# Fitting a minibinder to a plasmid stabilization protein

The site on this plasmid stabilization protein posed a mixed chemical problem. A strand offered backbone hydrogen bonds, while neighboring helices presented hydrophobic side chains among charged and polar ones. A binder had to cover the greasy surface while compensating any polar groups that it cut off from water.

Target sequence: MYAIKTHPLVEEDLKNFDHSLIVLIFKKLTQLQHSPLLGQPLGNKNNLDLSGYYKTYVAKKQVRIVYKIIENELVIYVVTVGKREEMEVYKEAMKRV

Starting binder, 63 residues: SEKKKKKKKKAKKKQKKIIKKWFKKMADENKEEDENGGKILFFDEKQLKEFEKDMEEVKKMMN

Folding the sequences together gives this model.
Amino acid sequence: MYAIKTHPLVEEDLKNFDHSLIVLIFKKLTQLQHSPLLGQPLGNKNNLDLSGYYKTYVAKKQVRIVYKIIENELVIYVVTVGKREEMEVYKEAMKRV
Amino acid sequence: SEKKKKKKKKAKKKQKKIIKKWFKKMADENKEEDENGGKILFFDEKQLKEFEKDMEEVKKMMN
Repeated sequence: MYAIKTHPLVEEDLKNFDHSLIVLIFKKLTQLQHSPLLGQPLGNKNNLDLSGYYKTYVAKKQVRIVYKIIENELVIYVVTVGKREEMEVYKEAMKRV
Repeated sequence: SEKKKKKKKKAKKKQKKIIKKWFKKMADENKEEDENGGKILFFDEKQLKEFEKDMEEVKKMMN
């Protein structure tokens, strides 16, 4: 089972959600601990190169989680949690990587 | 109404305290830091249920 590591700004990301979305986000993170590959791989698109990272959704695509799987440490590194437009979330992830 | 606004403001404050509490608790239990200073979180089923219970109190404050 994997541990979750977060970028320092992820705690700040969570302040923008209401309580129901936050619960669903944490449930998704728990699910990732058991099933790291449930998300979809990201790549190089529109000059935003997130190859090696994954995305998954919460609450019917209201929330997007961008993460990386570090298999040799059994860690899922969460880069960004956002509810903004898809490209805005990816732009923020690029700033953090 | 003023009462509704006060309840929402109080509930949001509680929510922020719960999030800060959980990040600090998990960070204190996992003293290992990654190269970017990220916080380590580990959620088992028991901790997830406790987190859900904490957030249920926020929901009740908004009703």

The binder met the site with two helices, a short strand and adjoining loops. All structures and outcomes here came from computation, with no affinity ever measured. Each mutant was made from, and compared with, the best design so far, called the parent sequence.

## Mutant 1

Ile19Trp, Phe23His and Lys59Ser altered both binder helices. Ile19 had touched target Leu14 and Ile22, Phe23 had covered target Thr6, Glu11 and Leu14, and Lys59 had rested against target His19. In this binder, the edits sharply reduced predicted binding. No reliable pose emerged. Crowding by tryptophan or burial of polar histidine may have contributed, but no single edit could be blamed.

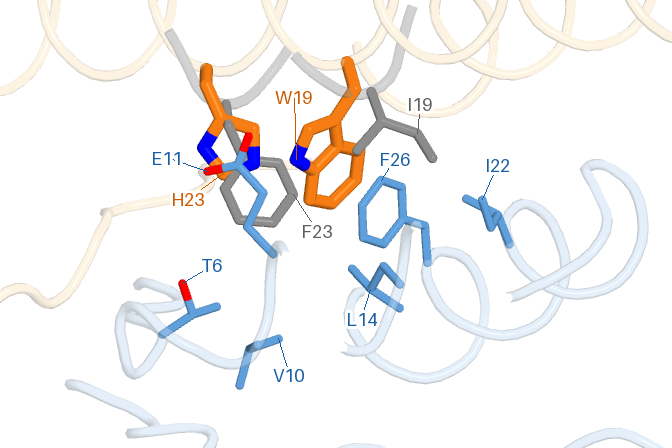
Ile19Trp and Phe23His near target Thr6, Glu11, Leu14 and Ile22, with old side chains gray, new ones orange and target residues blue. These views use one predicted model apiece and draw its polar contacts as dashes; only those that persist from model to model count as bonds in the text.

## Mutant 2

Gly37Trp replaced a loop glycine that grazed target Pro8. Leu48Ile and Phe51Tyr changed second-helix residues that together covered target Ile22, Val23, Phe26, Lys27 and Thr30. The edits rendered the binder less potent in the prediction. Its placement was uncertain, so a poor fit of the new hydroxyl or branching against this hydrophobic surface remained conjecture.

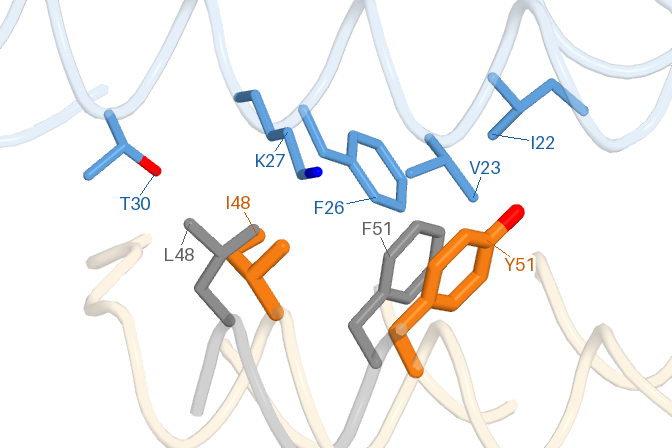
Phe51Tyr and Leu48Ile beside target Ile22, Val23, Phe26, Lys27 and Thr30.

## Mutant 3

Phe23Tyr added a hydroxyl to the ring over target Thr6, Glu11 and Leu14. Phe42Gln and Phe43Lys replaced loop residues, the first touching target Met1 and Ala3, the second target Phe26 and Gln33. This form was predicted to grip less tightly. The pose changed, and although binder Tyr23 hydrogen-bonded to target Thr6, neither loop position kept steady contact. Their polar replacements probably preferred water.

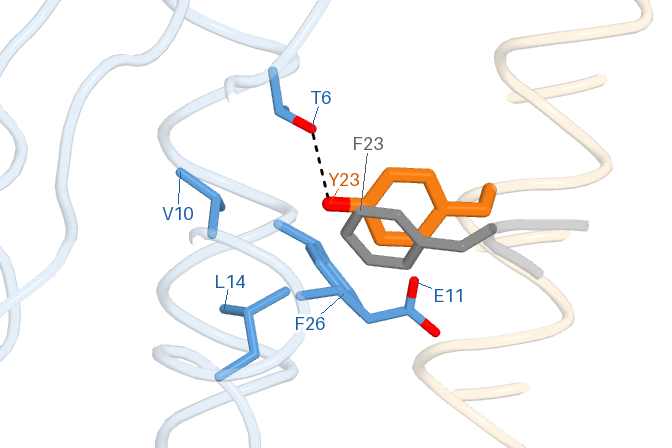
Phe23Tyr among target Thr6, Glu11 and Leu14.

## Mutant 4

Gln15Asn, Phe23Met and Leu41Pro came together. First-helix Gln15 had hydrogen-bonded to the target backbone at Phe17 and His19, Phe23 had lain over target Leu14, and strand residue Leu41 had paired with target Ile4. The computed consequence was greatly weakened binding, with no dependable pose. Proline was a plausible culprit because it lacks the amide hydrogen used in strand pairing.

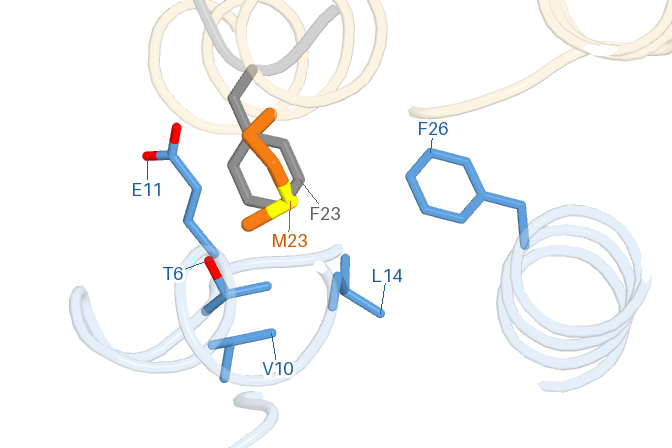
Phe23Met near target Thr6, Glu11 and Leu14.

## Mutant 5

Asp34Tyr changed a loop contact with target Lys5, Phe42Thr one with target Met1 and Ala3, and Phe51Trp enlarged the ring on target Ile22, Val23 and Phe26. With these applied, binding was expected to fall. Binder Trp51 kept its partners, but Tyr34 and Thr42 largely disengaged, and Phe43 lost its backbone hydrogen bond to target Gln33. Loosened loop contacts seemed the likeliest cause.

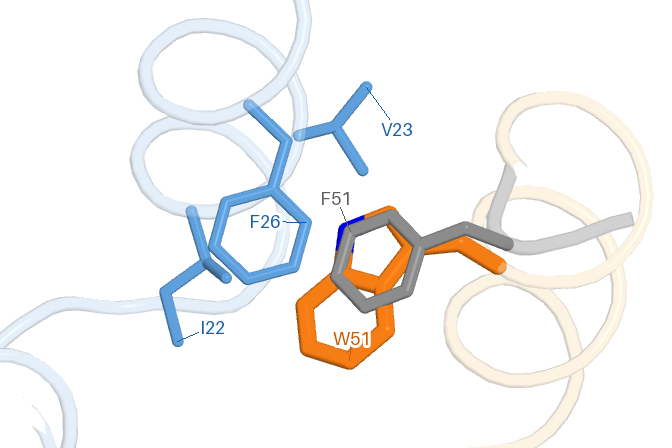
Phe51Trp against target Ile22, Val23 and Phe26.

## Mutant 6

Gln15Asn alone shortened the side chain that reached the target backbone at Phe17 and His19. In this binder, the edit did not appreciably alter predicted binding. Asparagine kept the bond to target Phe17, and binder Ile19 gained contact with target Lys15, perhaps offsetting the lost bond. The starting design remained the parent sequence.

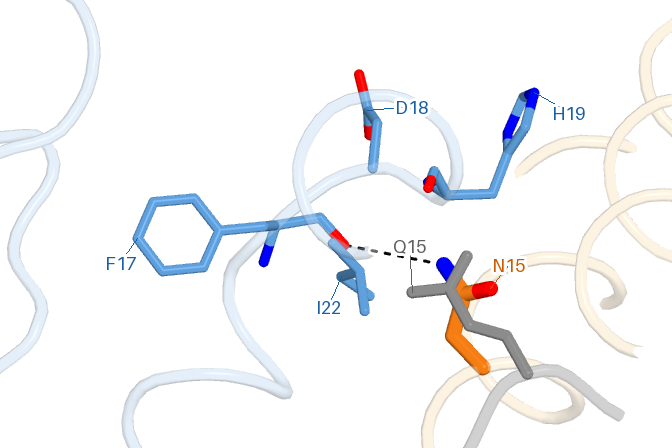
Gln15Asn beside target Phe17, Asp18, His19 and Ile22.

## Mutant 7

Lys39Tyr replaced a strand residue that paired with the backbone of target Thr6 and formed a salt bridge with target Glu11. The edit rendered the binder more potent in the model and was carried into the parent sequence. Tyrosine preserved the pairing and hydrogen-bonded to Glu11, while binder Lys12 gained a bond to the backbone of target Lys15. Tyrosine favors strands, so it may have steadied this segment while still offering a polar tip.

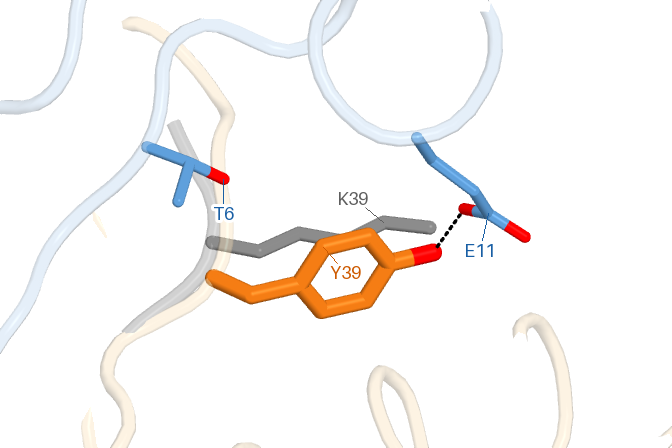
Lys39Tyr with target Thr6 and Glu11.

## Mutant 8

Gln15Tyr replaced the amide bonded to the backbone of target Phe17 and His19, while Gly37Asn and Gly38Leu changed loop glycines that brushed target Thr6 and Pro8. This form was computed to grip far less tightly and could not be placed with confidence. The bulky ring may have fitted poorly, or the loop may have needed glycine's flexibility.

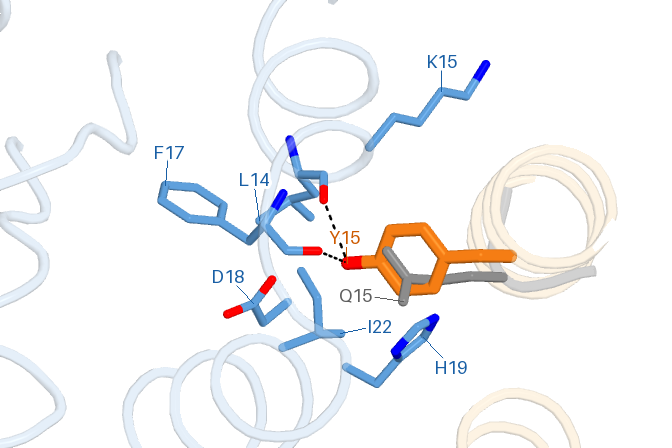
Gln15Tyr near target Phe17, Asp18, His19 and Ile22.

## Mutant 9

Gly38Ser added a small side chain where the binder loop skimmed target Thr6 and Pro8. The predicted consequence was essentially preserved binding. Serine met target Lys5 as binder Asp34 let go of it, apparently an even exchange. The edit was not kept.

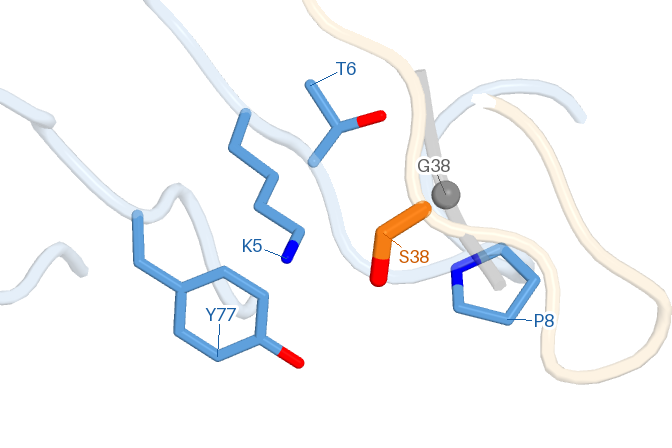
Gly38Ser beside target Lys5, Thr6 and Pro8.

## Mutant 10

Phe23Tyr and Phe42Tyr added hydroxyls to rings lying, respectively, on target Thr6, Glu11 and Leu14 and on target Met1 and Ala3. Lys59Asn shortened a neighbor of target His19. With these applied, modelled binding dropped steeply. Binder Tyr23 and Asn59 hydrogen-bonded to target Thr6 and His19, respectively, while binder Tyr42 lost target Met1. The new bonds may not have repaid the cost of stripping water from polar groups.

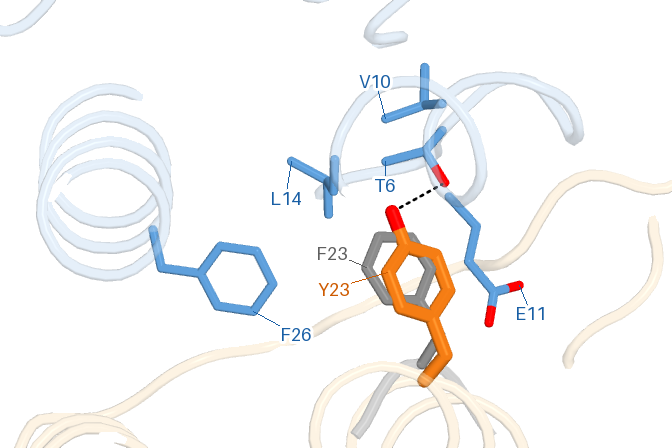
Phe23Tyr with target Thr6, Glu11, Leu14 and Phe26.

## Mutant 11

Leu41Phe enlarged the strand residue that paired with and leaned on target Ile4. In this binder, the edit left predicted binding about the same and was not retained. The backbone bond survived and the ring also reached target Thr6, though binder Asp34 lost target Lys5. Pairing probably mattered more here than side-chain size.

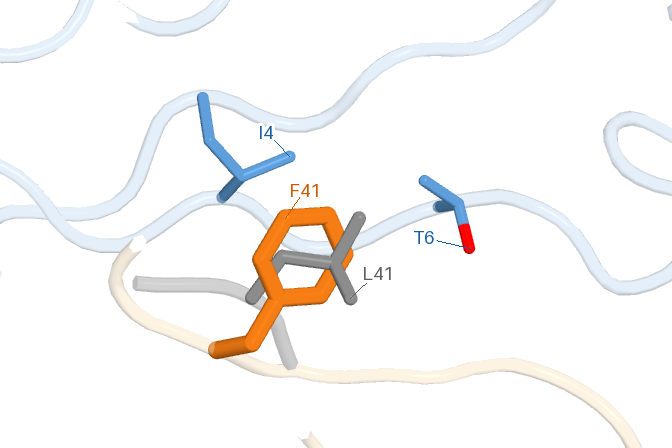
Leu41Phe against target Ile4 and Thr6.

## Mutant 12

Asp28Leu, Phe42Met and Phe43Ile all fell in binder loops. Asp28 had lacked a steady partner, Phe42 had covered target Met1 and Ala3, and Phe43 had touched target Phe26 while making a backbone hydrogen bond to target Gln33. The edits rendered the binder more potent by prediction, and all three entered the parent sequence.

Binder Met42 kept the old partners, and Leu28 only grazed target Ala3. Binder Ile43 held the Gln33 bond but settled on target Leu29 and Thr30, while binder Met26 took up contact with target Phe26. Binder Tyr39 added a backbone hydrogen bond to target Thr6, although binder Gln15 and Leu41 lost some packing. Smaller nonpolar side chains may have let the surfaces nest better, but the credit belonged to the combination.

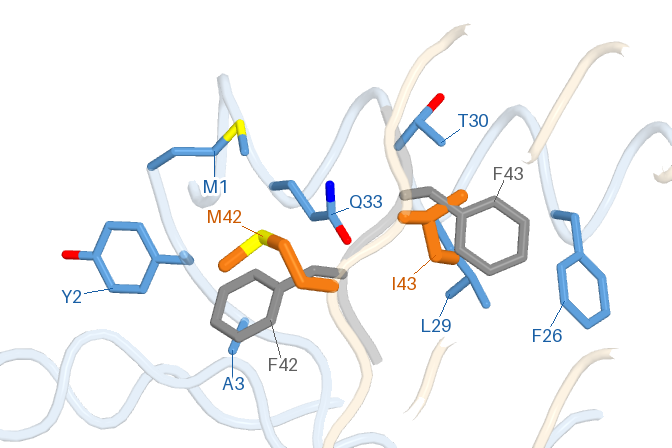
Phe43Ile and Phe42Met among target Met1, Ala3, Phe26, Leu29, Thr30 and Gln33.

## Mutant 13

Gln15Asn was tried on the new parent sequence, where glutamine bonded to the backbone of target Phe17 and His19 and touched target Asp18 and Ile22. This form was predicted to grip far less tightly. Asparagine bonded to the target backbone at Lys15 and Phe17, and to the His19 side chain. Binder Ile19 traded target Ile22 for Lys15, and binder Lys20 formed a salt bridge with target Glu11.

The shorter side chain may have pulled the helix out of its favored position. Since the same edit was neutral in mutant 6, its cost evidently depended on the rest of the binder.

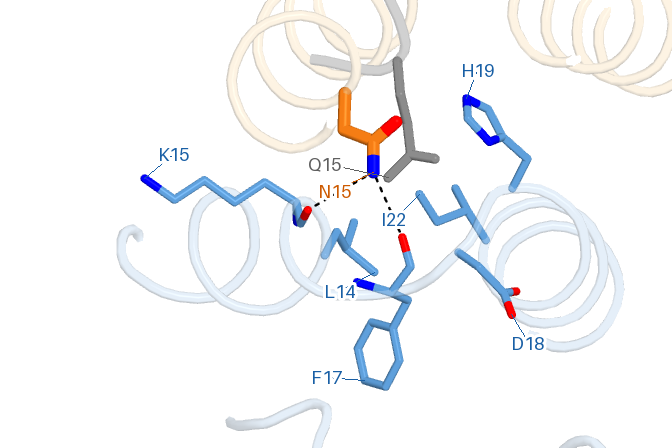
Gln15Asn near target Lys15, Phe17, His19 and Ile22.

## Mutant 14

Gln15His replaced that same backbone-binding amide, Leu28Tyr enlarged a residue grazing target Ala3, and Glu52Val removed a second-helix carboxylate that lay by target Val23 and paired with target Lys27. The computed consequence was much weaker binding. Binder His15 retained only the bond to target Phe17, Tyr28 found no steady partner, and Val52 touched only target Val23. Losing both a hydrogen bond and the salt bridge plausibly contributed.

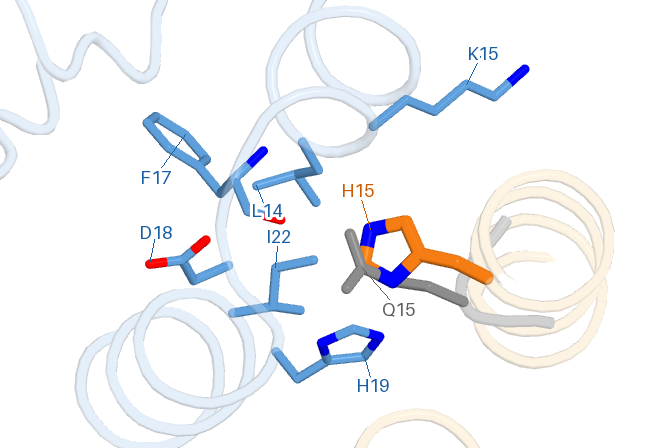
Gln15His beside target Phe17, His19 and Ile22.

## Mutant 15

Phe23Met removed a ring that by now touched target Thr6, Glu11, Leu14 and Phe26. With it applied, binding was expected to be roughly maintained, and the parent sequence stood. Methionine kept only the Glu11 contact, so the contacts did not explain the tolerance. Staying nonpolar may have sufficed.

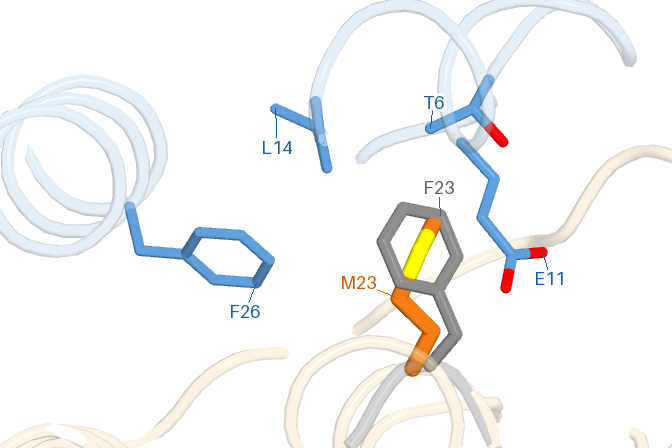
Phe23Met among target Thr6, Glu11, Leu14 and Phe26.

## Mutant 16

Ile43Gln put an amide where isoleucine lay on target Leu29 and Thr30 and made a backbone hydrogen bond to target Gln33. In this binder, the edit greatly reduced predicted binding. Glutamine merely brushed target Met1 and Gln33, and binder Leu41 and Met42 replaced binder Phe23 and Met26 against target Phe26. This rearrangement suggested that a hydrophobic residue at binder position 43 helped seat the wider interface.

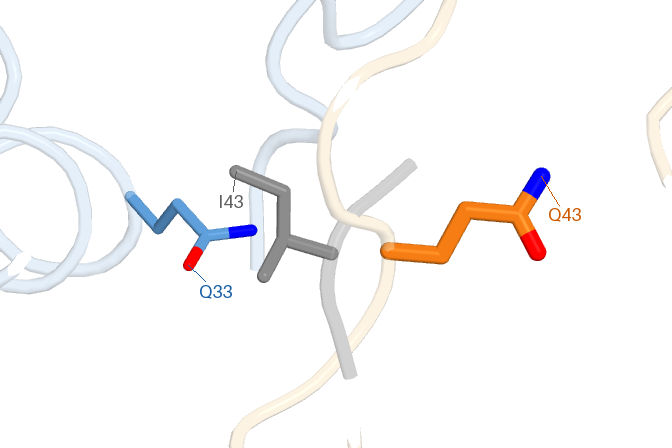
Ile43Gln near target Gln33, with the old binder overlaid on the new pose.

## Mutant 17

Lys20His changed a first-helix residue that scarcely reached target Glu11. It came with Phe23Tyr, over target Thr6, Glu11, Leu14 and Phe26, and Lys59Asn, beside target His19. The edits rendered the binder far less potent in the model. The new side chains hydrogen-bonded to target Glu11, Thr6 and His19, respectively, but binder Tyr39 lost a backbone bond to Thr6. Every mutant carrying Phe23Tyr had fared poorly, which cast suspicion on its hydroxyl without isolating it.

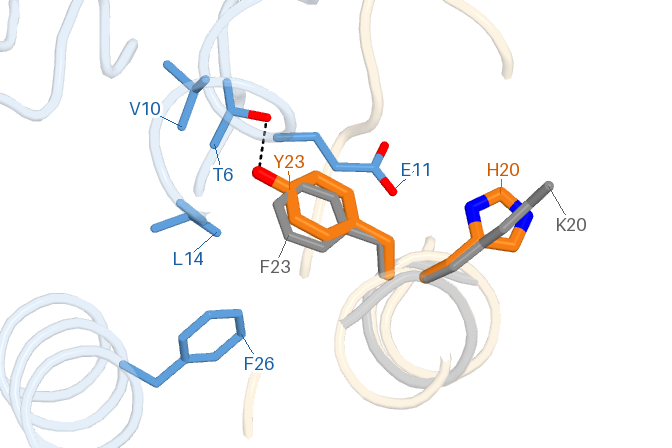
Phe23Tyr and Lys20His near target Thr6, Glu11, Leu14 and Phe26.

## Mutant 18

Tyr39Phe removed the hydroxyl from the strand residue held to target Thr6 by backbone hydrogen bonds. This form was predicted to grip less tightly. Those bonds persisted, leaving the loss unexplained by contacts. The hydroxyl may have suited nearby target Glu11, although their earlier hydrogen bond was not evident in this parent sequence.

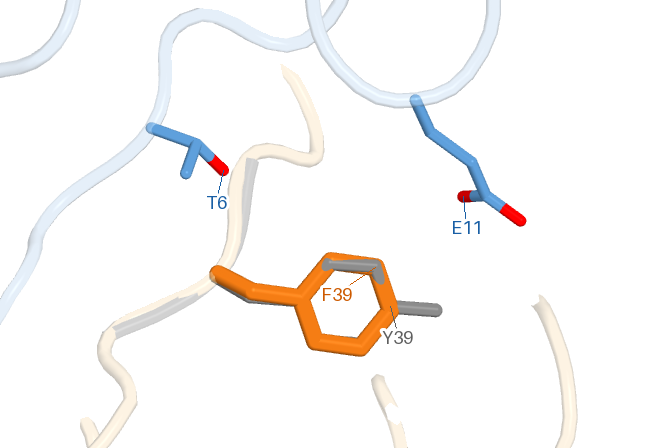
Tyr39Phe with target Thr6 and Glu11.

## The resulting design

Mutant 12 was the best overall, carrying Asp28Leu, Lys39Tyr, Phe42Met and Phe43Ile. Its interface was modelled with confidence, and its predicted binding was far better than that of the starting design.

Final binder: SEKKKKKKKKAKKKQKKIIKKWFKKMALENKEEDENGGYILMIDEKQLKEFEKDMEEVKKMMN

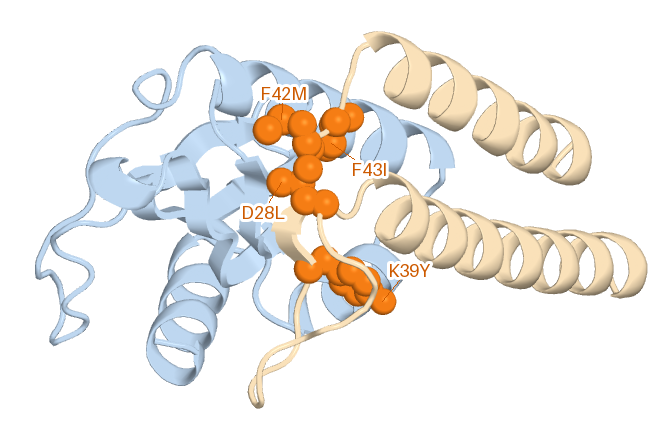
The final complex, with the target pale blue, the binder pale orange and side chains that differ from the start as orange spheres.

## What this target wanted from a binder

The predictions favored a binder strand paired with target Ile4 and Thr6 through positions 41 and 39. Tyrosine served better than lysine or phenylalanine at 39, while leucine and phenylalanine both suited 41. In the following loop, they favored nonpolar side chains: Met42 over target Met1 and Ala3, and especially Ile43 against target Leu29 and Thr30.

On the binder helices, the favored design used Gln15 to reach the target backbone, and Ile19, Phe23, Met26, Leu48, Phe51 and Met55 to cover target Leu14, Ile22, Val23 and Phe26. Methionine was also tolerated at binder position 23, and binder Glu52 paired with target Lys27.

The clearest predicted liabilities in the final binder were glutamine at 43, asparagine at 15 and loss of the hydroxyl at 39. Proline in the strand and polar rings at 23 were suspect only from combined edits. Overall, the predictions favored intact backbone bonding and well-fitted nonpolar packing over simply adding side-chain hydrogen bonds.